# An antibody Fv against a cytosolic protein from Tumebacillus

Target, a Tumebacillus cytosolic protein (residues unprefixed): MPRHIYNESYEECRSRFVTLVTDYCQYDLVVNYTSHFYGKALILHVQTKRFGVFDIHEVRDLQLLCDKLGIANLEDAQIVSDYLEDVMPTVYKTHEI

Starting Fv (heavy chain H:, light chain L:, each numbered sequentially): VH: QVQLLESGAVLARPGTSVKISCKASGFSVANYAVHWVKQRPGQGLEWIGGNDLFFDEIMYDPKFQGRVTITADTSTSTVFMELSSLRSEDTAVYYCARARVSGFAYWGQGTLVTVSS VL: DIQMTQSPSSLSASVGDRVTITCKASQDIDEYLSWYQQKPEKAPKSLIYYADRLADGVPSRFSGSGSGTDYTLTISSLQPEDFATYYCLQADSNPLTFGGGTKVEIK

The two are predicted to dock like this:
Amino acid sequence: MPRHIYNESYEECRSRFVTLVTDYCQYDLVVNYTSHFYGKALILHVQTKRFGVFDIHEVRDLQLLCDKLGIANLEDAQIVSDYLEDVMPTVYKTHEI
Amino acid sequence: QVQLLESGAVLARPGTSVKISCKASGFSVANYAVHWVKQRPGQGLEWIGGNDLFFDEIMYDPKFQGRVTITADTSTSTVFMELSSLRSEDTAVYYCARARVSGFAYWGQGTLVTVSS
Amino acid sequence: DIQMTQSPSSLSASVGDRVTITCKASQDIDEYLSWYQQKPEKAPKSLIYYADRLADGVPSRFSGSGSGTDYTLTISSLQPEDFATYYCLQADSNPLTFGGGTKVEIK
């Protein structure tokens, strides 16, 4: 088929860049708030180049965090989870994260 | 540890203004929204407004629009609420609170404002 | 504005009783609801957020449930330190609105 671009859109959005340091390792995370994911946050783990799309329930699932983001162990996943829960969309539907 | 420390009690005359501060420790007000809640003596809780510097969004309950201004100083991690044209029904305790999904996780100790007629 | 109808406005119960407090929203609030405990001359304390999530340091006898417009706070076995006023809050839509409160008195 001759189409090289099937869909394209533009969005200005906000991102958080955070470094979390544990007794085990360092995690550089990007948390992107985009309307494309219906109130979820796009989360990237820079060191592993893994990412996922998470809602408030999913960021509390430690095994899911390990599986999707490549977190080293459950102790570190808890630290990541605690941070993510605090930065998930706090109020109002207006930001569609 | 997250803490919110509010300025001291205020006695004010009708028609004047009051400015209350809320100093945050354990987090940056640039990254987490702080809101204000009013409670008149013996009454329930009433949301006033909030300032979310991360999303560049300020919201006020329409009942307070035009009389309230919520500002922040990121260098001192302090949020301010100024209420103008004071009247007797503004006598209340004013709480600052840090937002969390669906509500407020951390609260200041409250600032009593008394407006004497 | 979303109206939050909290009931009952007051109740009396004995130590060990199961206590249930309800909040009904005038429209679907998608579980953006929290519960607070307030004792006299003290700031409110967070108990439950996002409808059913227990806040840090809150005893497990407190629980939240509900969806859509109907939400419930339950205290499974009332303790003497639980006498207080309880409030719900919706954070789905601006303006944020509290329920009218429920005063719980221990017999």
């Amino acid at each position: 088929m001759p189409r090289h671009i099937y869909n394209e859109s533009y969005e200005e959005c906000r991102s958080r860049f955070v470094t979390l340091v544990t007794d085990y390792c360092q995690y550089d995370l990007v948390v992107n708030y985009t309307s494309h994911f219906y109130g979820k946050a796009l989360i990237l783990h820079v060191q592993t180049k893994r990412f996922g799309v998470f809602d408030i329930h999913e960021v509390r699932d430690l095994q899911l965090l390990c599986d999707k983001l490549g977190i080293a162990n459950l102790e570190d996943a808890q630290i990541v989870s605690d941070y993510l829960e605090d930065v998930m969309p706090t109020v109002y539907k207006t930001h569609e994260i | 540890q997250v803490q919110l420390l509010e300025s001291g009690a205020v006695l004010a005359r009708p028609g004047t203004s009051v400015k209350i501060s809320c100093k945050a420790s354990g987090f940056s007000v640039a990254n987490y929204a702080v809101h204000w809640v009013k409670q008149r003596p013996g009454q329930g809780l009433e949301w006033i407004g909030g300032n979310d510097l991360f999303f560049d969004e300020i919201m006020y309950d329409p009942k307070f629009q035009g009389r309230v201004t919520i500002t922040a100083d990121t260098s001192t991690s302090t949020v301010f609420m100024e209420l103008s044209s004071l009247r007797s029904e503004d006598t209340a305790v004013y709480y600052c609170a840090r937002a969390r999904v669906s509500g407020f996780a951390y609260w200041g100790q409250g600032t009593l404002v008394t407006v004497s007629s | 504005d979303i109206q939050m109808t909290q009931s009952p406005s007051s109740l009396s119960a004995s130590v060990g009783d199961r206590v249930t407090i309800t909040c009904k929203a005038s429209q679907d609030i998608d579980e953006y609801l929290s519960w607070y405990q307030q004792k006299p001359e003290k700031a409110p304390k967070s108990l439950i957020y996002y409808a059913d999530r227990l806040a840090d340091g809150v005893p497990s006898r407190f629980s939240g449930s509900g969806s859509g417009t109907d939400y419930t706070l339950t205290i499974s076995s009332l303790q003497p330190e639980d006498f207080a006023t309880y409030y719900c809050l919706q954070a789905d839509s601006n303006p944020l609105t509290f329920g009218g409160g429920t005063k719980v008195e221990i017999k």

All structures and binding changes described here came from computational assessment of predicted interfaces, not from measurement.

## The heavy-chain loops and the acidic helix

The first mutant, H:F54W/H:R100Y, was predicted to weaken binding greatly relative to the starting design. H:F54, in CDR-H2, had lain against R14, S15, R16 and Y33 on the target's strands, with a backbone hydrogen bond to R14. H:R100, in CDR-H3, had formed salt bridges with E85 and D86 on a target helix. The mutant could not be placed reliably on the target. Tryptophan needs more room and tyrosine cannot supply a positive charge, so either mutation could have been responsible.

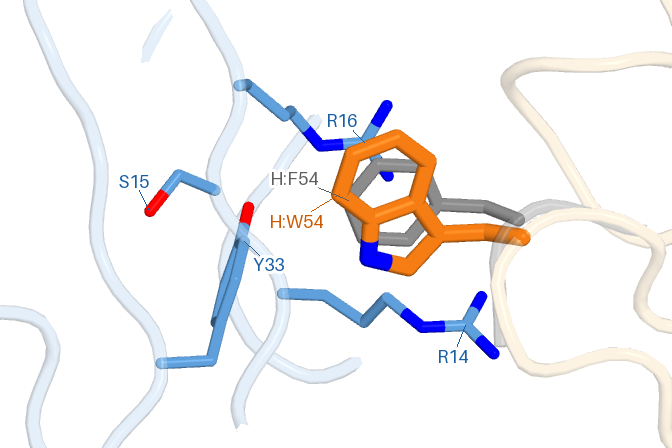
H:F54W, with the mutant laid onto the earlier pose, is shown beside R14, S15, R16 and Y33 (old side chain gray, new side chain orange, target residues blue). Each close-up shows one of several predicted models, with close polar atoms joined by dashes; only those that persist from model to model count as bonds in the text.

H:R98L alone also gave a much poorer predicted binder. The CDR-H3 arginine had formed a salt bridge with D86, and with leucine in its place no dependable complex emerged. A short hydrocarbon side chain cannot pair with a carboxylate, which suggested that this charge helped anchor the Fv.

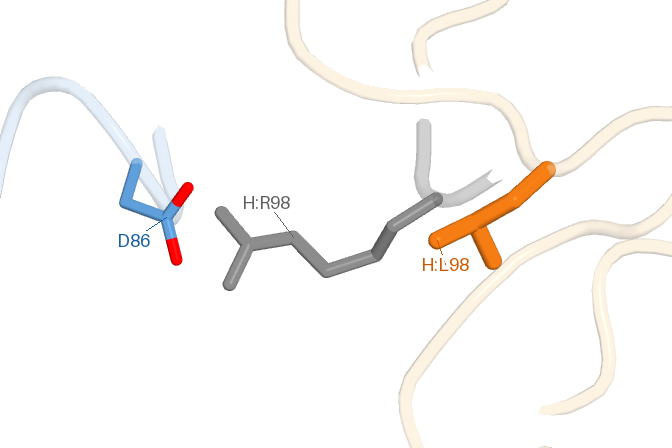
H:R98L is shown with the target's D86.

Predicted binding weakened sharply with H:F54Q/H:R98L/L:Y50F. Besides removing the same salt bridge, this mutant gave up the ring that had covered the R14–R16 strand and took the hydroxyl from L:Y50, a CDR-L2 residue resting on I56 and H57. Its binding mode was unresolved. Since H:R98L had been damaging by itself, little could be learned about the other two mutations.

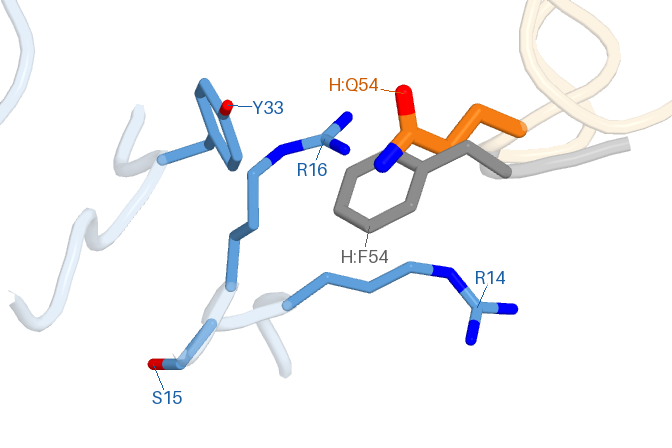
H:F54Q is shown with R14, S15, R16 and Y33 of the target.

H:Y32N/H:D56E/L:Y49V was a far poorer predicted binder as well. H:Y32, in CDR-H1, had packed against D86 and V87, the framework residue L:Y49 had both packed against and hydrogen-bonded to E85, and H:D56 had only grazed R14. No trustworthy pose was found. Shortening both tyrosines may have withdrawn support from the acidic helix, although the mutations were not separated. The starting Fv remained the working design.

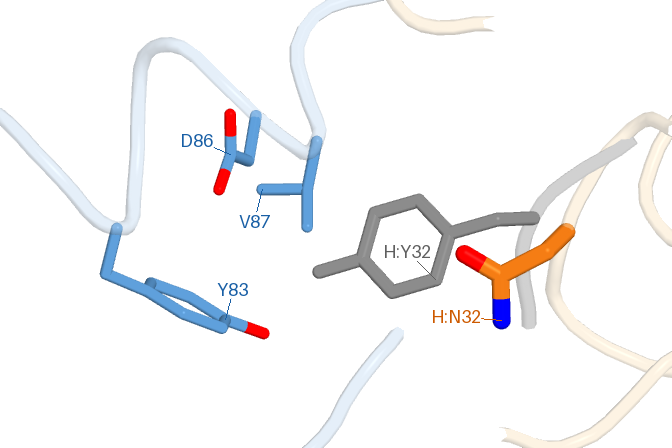
H:Y32N is shown near the target's Y83, D86 and V87.

H:A105R was predicted to strengthen binding. The alanine in CDR-H3 had made no consistent contact, whereas arginine reached D86, packed against it and formed a salt bridge. The likely benefit was a long, positively charged side chain reaching an acidic site that alanine had been too short to use. This mutant became the working design.

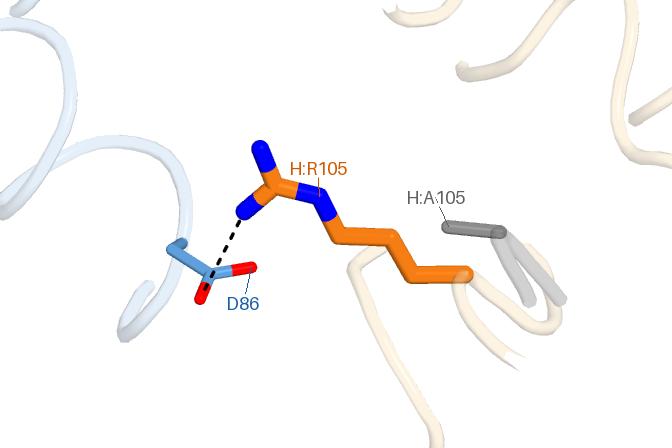
H:A105R is shown with the target's D86.

## CDR-H3 and the light-chain face

Combining H:A99G/H:R105A/L:D30R/L:R53K was predicted to weaken binding severely, and the working design was kept. The mutant lost the new salt bridge to D86 and the H:A99 methyl group that had touched T90. It also put a positive charge at L:30, at the edge of Y92. In CDR-L2, L:R53 had hydrogen-bonded to H57 and the I56 backbone and paired with E85, despite lying against the like-charged R60. Lysine keeps the charge but offers fewer hydrogen-bonding directions. With no credible pose for the mutant, these possible costs could not be disentangled.

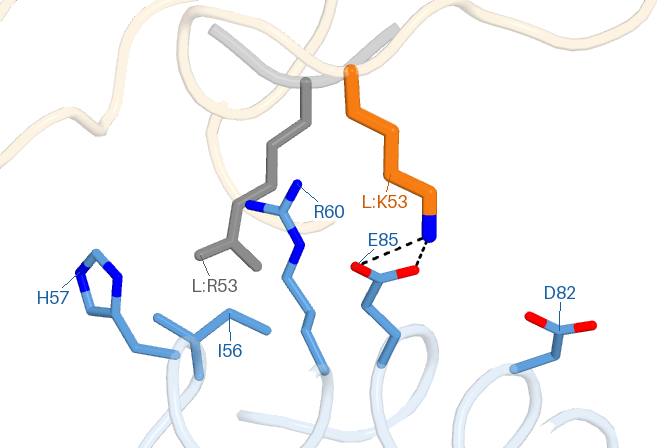
L:R53K is shown among the target's I56, H57, R60, D82 and E85.

H:V101I/L:D30N yielded a better predicted binder, and both mutations were carried forward. H:V101 had only brushed I56, E85, P89 and T90, while the longer isoleucine settled against I56. In CDR-L1, neutral L:N30 packed against Y92, which the aspartate had scarcely reached, and nearby L:Y32 gained contact with T90 and V91. Closer packing on this largely nonpolar surface was a plausible explanation, though neither mutation could be credited separately.

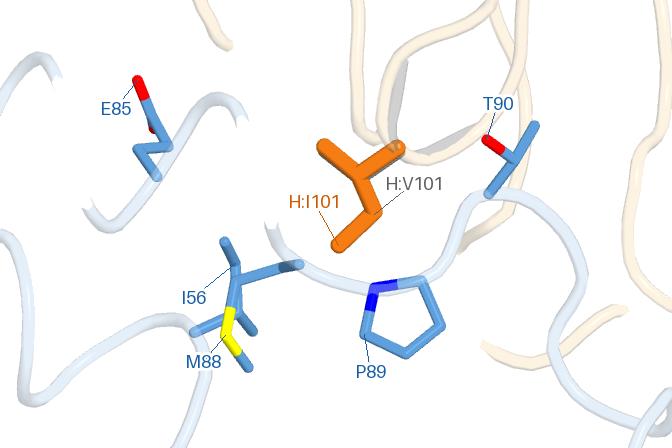
H:V101I is shown with I56, E85, M88, P89 and T90 of the target.

H:Y32R/H:D56G/L:Y32W was predicted to strengthen binding further and became the working design. H:R32 traded the tyrosine's contact with V87 for a salt bridge to D86, at the price of approaching the positively charged R16. H:R105 kept its own bridge but no longer packed against D86. The larger ring of L:W32 extended the tyrosine's coverage of T90, V91 and Y92 to P89, while H:G56 stayed marginal to R14. Either the added charge pairing or the broader packing could have contributed.

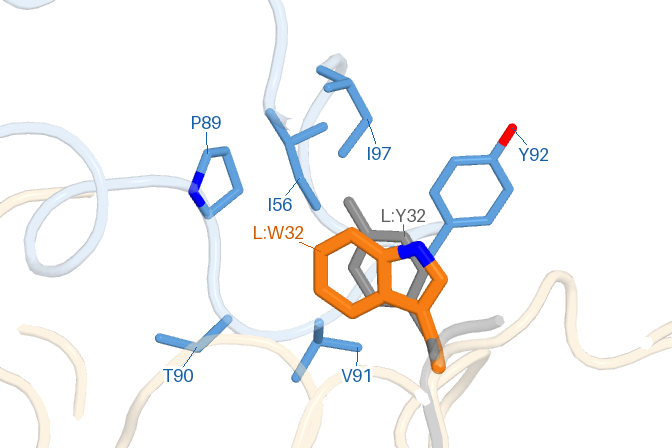
L:Y32W is shown with the target's I56, P89, T90, V91, Y92 and I97.

## CDR-H2 and the surfaces around Y33 and I56

On its own, H:F54I was predicted to weaken binding substantially. Isoleucine hydrogen-bonded to R14 through the two backbones and packed against Y33 and T94, but the phenylalanine's packing along R14, S15 and R16 disappeared. Neighboring H:F55 left R14 and Y33 for E12, and H:E57 lost contact with H95. New contacts from the H:R100 backbone to T90 and from L:W32 to G39 evidently did not compensate. In this background, the branched side chain seemed to seat CDR-H2 less favorably than the flat ring.

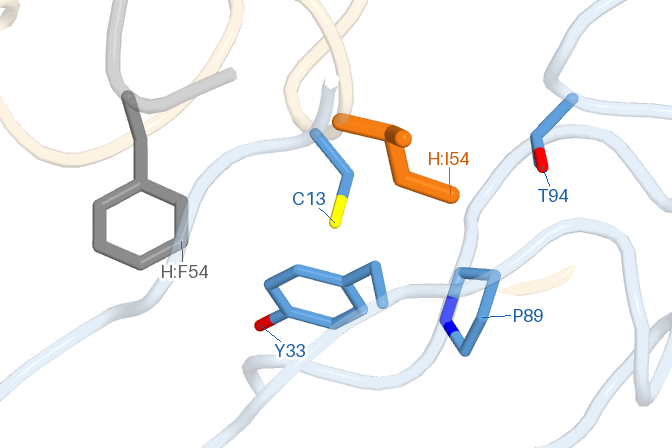
H:F54I is shown with the target's C13, Y33, P89 and T94, the old binder laid onto the new pose.

A much poorer predicted binder also resulted from H:I101L/L:D28Q/L:Y49Q. Leucine at H:101 leaned on E85 instead of the hydrophobic I56 and M88. L:Q49 lost the tyrosine's hold on E85, and L:28 stayed clear of the target. Although H:R100 gained salt bridges to E85 and D86, H:R105 lost its bridge, H:S102 lost its backbone hydrogen bond to T90, and H:F55 parted from H95. The new ion pairs apparently could not offset the disrupted packing and backbone pairing.

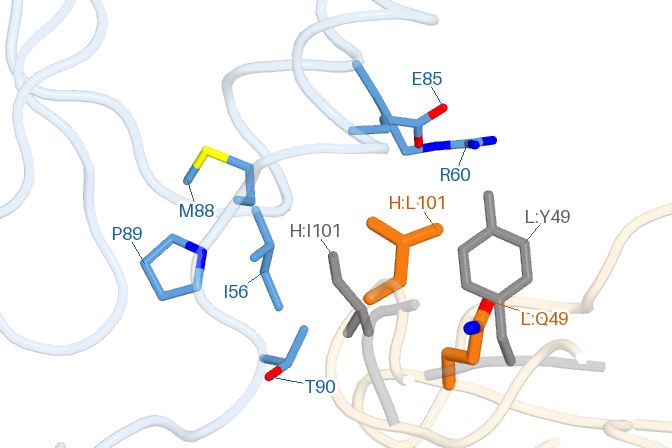
H:I101L and L:Y49Q are shown with I56, R60, E85, M88, P89 and T90 of the target.

H:F54Q/L:Y50L/L:L96M was predicted to weaken binding. Glutamine moved off the R14–R16 strand, packing against Y33 and P89 and hydrogen-bonding to the V87 backbone, while H:L53 took over the backbone bond to R14. L:L50 retained I56 but lost the tyrosine's contacts with H57. In CDR-L3, L:M96 added T90 to the existing contact with V91, and L:W32 let go of P89. With gains and losses spread over both chains, no single cause stood out.

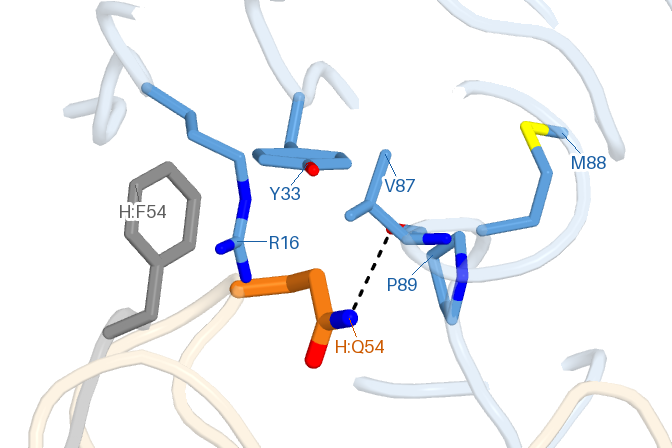
H:F54Q is shown with the target's R16, Y33, V87, M88 and P89, the old binder laid onto the new pose.

H:A30K/H:F54I was a poorer predicted binder than the working design, though by less than H:F54I alone. H:I54 again exchanged the strand packing for a position against Y33 and T94, this time also touching P89. H:F55 shifted from R14 and Y33 to C13 and T94. Neither alanine nor lysine at H:30 engaged the target steadily, so direct contact there did not explain the milder loss.

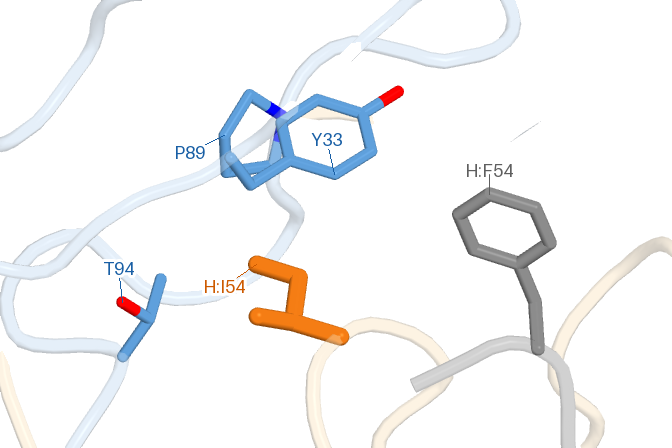
H:F54I is shown with the target's Y33, P89 and T94, the old binder laid onto the new pose.

H:R32Y/H:I101V/L:N30R/L:W32Y was predicted to weaken binding markedly, leaving the working design unchanged. H:Y32 packed against D86 and V87 but could not form the salt bridge. H:V101 held I56 without reaching M88, and L:Y32 had no lasting contact with the P89–Y92 loop. L:R30 replaced packing on Y92 with a hydrogen bond to the V91 backbone and came close to K93. Repulsion from that lysine and the lost bridge to D86 were both possible contributors.

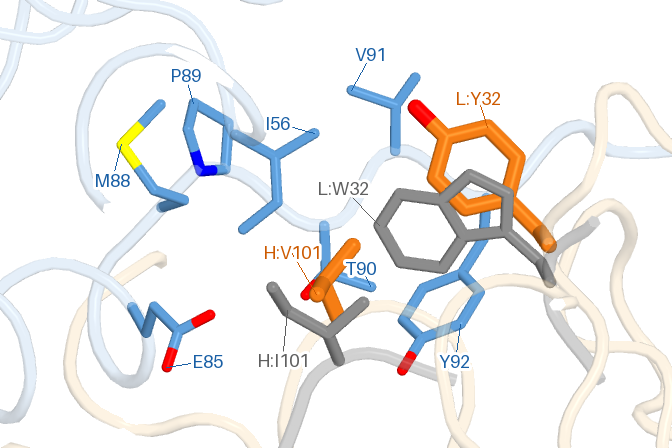
L:W32Y and H:I101V are shown with the target's I56, E85, M88, P89, T90, V91 and Y92.

H:F54I/H:I101V/L:W32Y/L:Y50V was a better predicted binder and became the working design. H:I54 packed against Y33, P89 and T94 with its backbone bonded to R14, H:F55 gained E11, and the H:R100 backbone bonded to T90. H:V101 made only glancing contacts. L:V50 kept I56 but gave up H57, which instead formed a hydrogen bond with L:E31. L:Y32 now spanned I56, T90, V91 and Y92.

Three of these mutations had already appeared in poorer predicted binders, so their effects seemed to depend on context. The smaller residue at L:50 may have let neighboring side chains close in on I56 and H57, but L:Y50V was never tested alone.

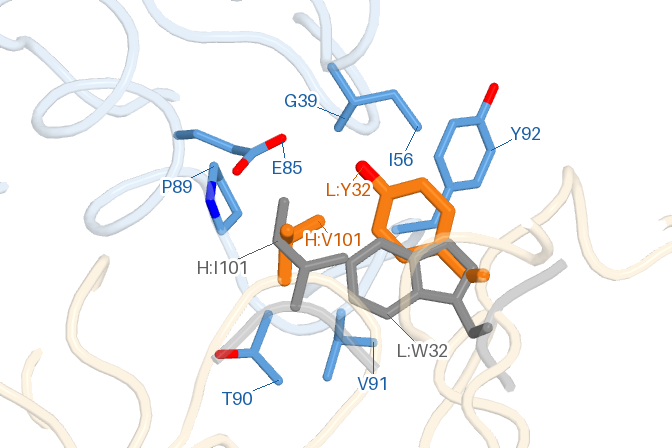
L:W32Y and H:I101V are shown with G39, I56, E85, P89, T90, V91 and Y92 of the target.

H:I54V/H:R98N/L:Y32R/L:N94L was predicted to weaken binding and was not retained. H:V54 kept Y33 and P89 but lost T94 and the backbone bond to R14. H:N98 no longer engaged D86, and L:R32 kept only Y92 from the tyrosine's broad footprint. L:L94 packed against V91, which the asparagine had hardly touched, and H:R100 gained a salt bridge to E85, but these gains appeared insufficient. The result was consistent with the earlier cost of removing H:R98.

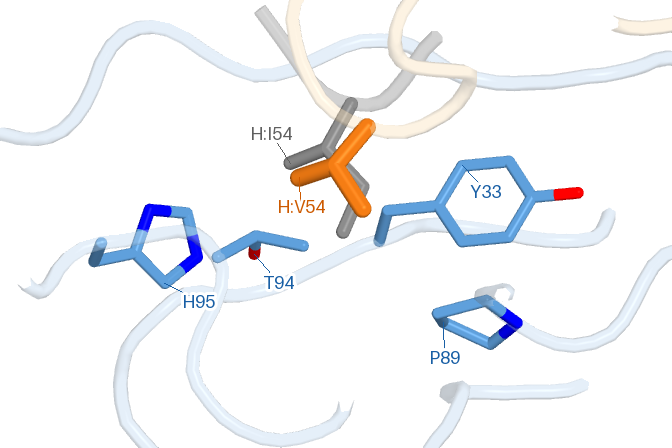
H:I54V is shown with the target's Y33, P89, T94 and H95.

## The interface as a whole

The best design carried H:Y32R/H:F54I/H:D56G/H:A105R/L:D30N/L:Y50V relative to the start. It was a far better predicted binder than the starting Fv, and its interface was modelled with confidence.

Its sequence was: VH: QVQLLESGAVLARPGTSVKISCKASGFSVANRAVHWVKQRPGQGLEWIGGNDLIFGEIMYDPKFQGRVTITADTSTSTVFMELSSLRSEDTAVYYCARARVSGFRYWGQGTLVTVSS VL: DIQMTQSPSSLSASVGDRVTITCKASQDINEYLSWYQQKPEKAPKSLIYVADRLADGVPSRFSGSGSGTDYTLTISSLQPEDFATYYCLQADSNPLTFGGGTKVEIK

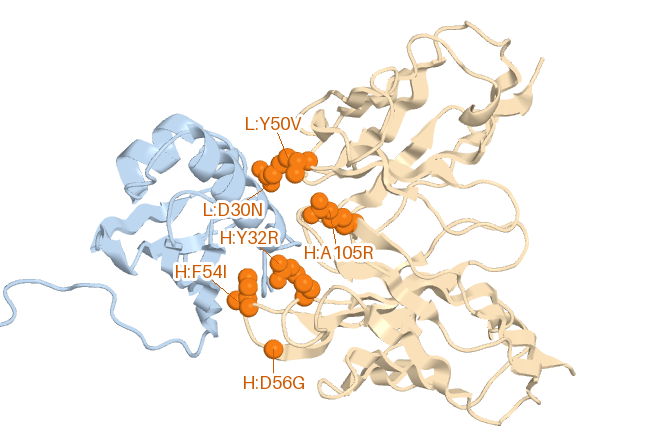
The whole final complex is shown with the target pale blue, the binder pale orange and side chains that differ from the start as orange spheres.

The predictions favored positive charge around D86, supplied by arginines at H:98, H:105 and H:32. The first two were supported by single mutations, and the third only in combination. At E85, the favored designs kept L:Y49 and the hydrogen-bonding arginine L:R53.

Along the T90–K93 loop, they favored backbone hydrogen bonds from CDR-H3 and CDR-L3, an aromatic ring at L:32, neutral asparagine at L:30 and L:D92 paired with K93. Near I56, valine or isoleucine at H:101 was accommodated, as was valine at L:50. H:54 suited a hydrophobic residue against Y33 with a backbone bond to R14, but isoleucine replaced phenylalanine favorably only alongside changes near I56.

The predictions argued against removing the arginines at D86 and, less firmly because other mutations were always present, against replacing L:Y49, placing arginine at L:30 near K93, or putting glutamine or tryptophan at H:54.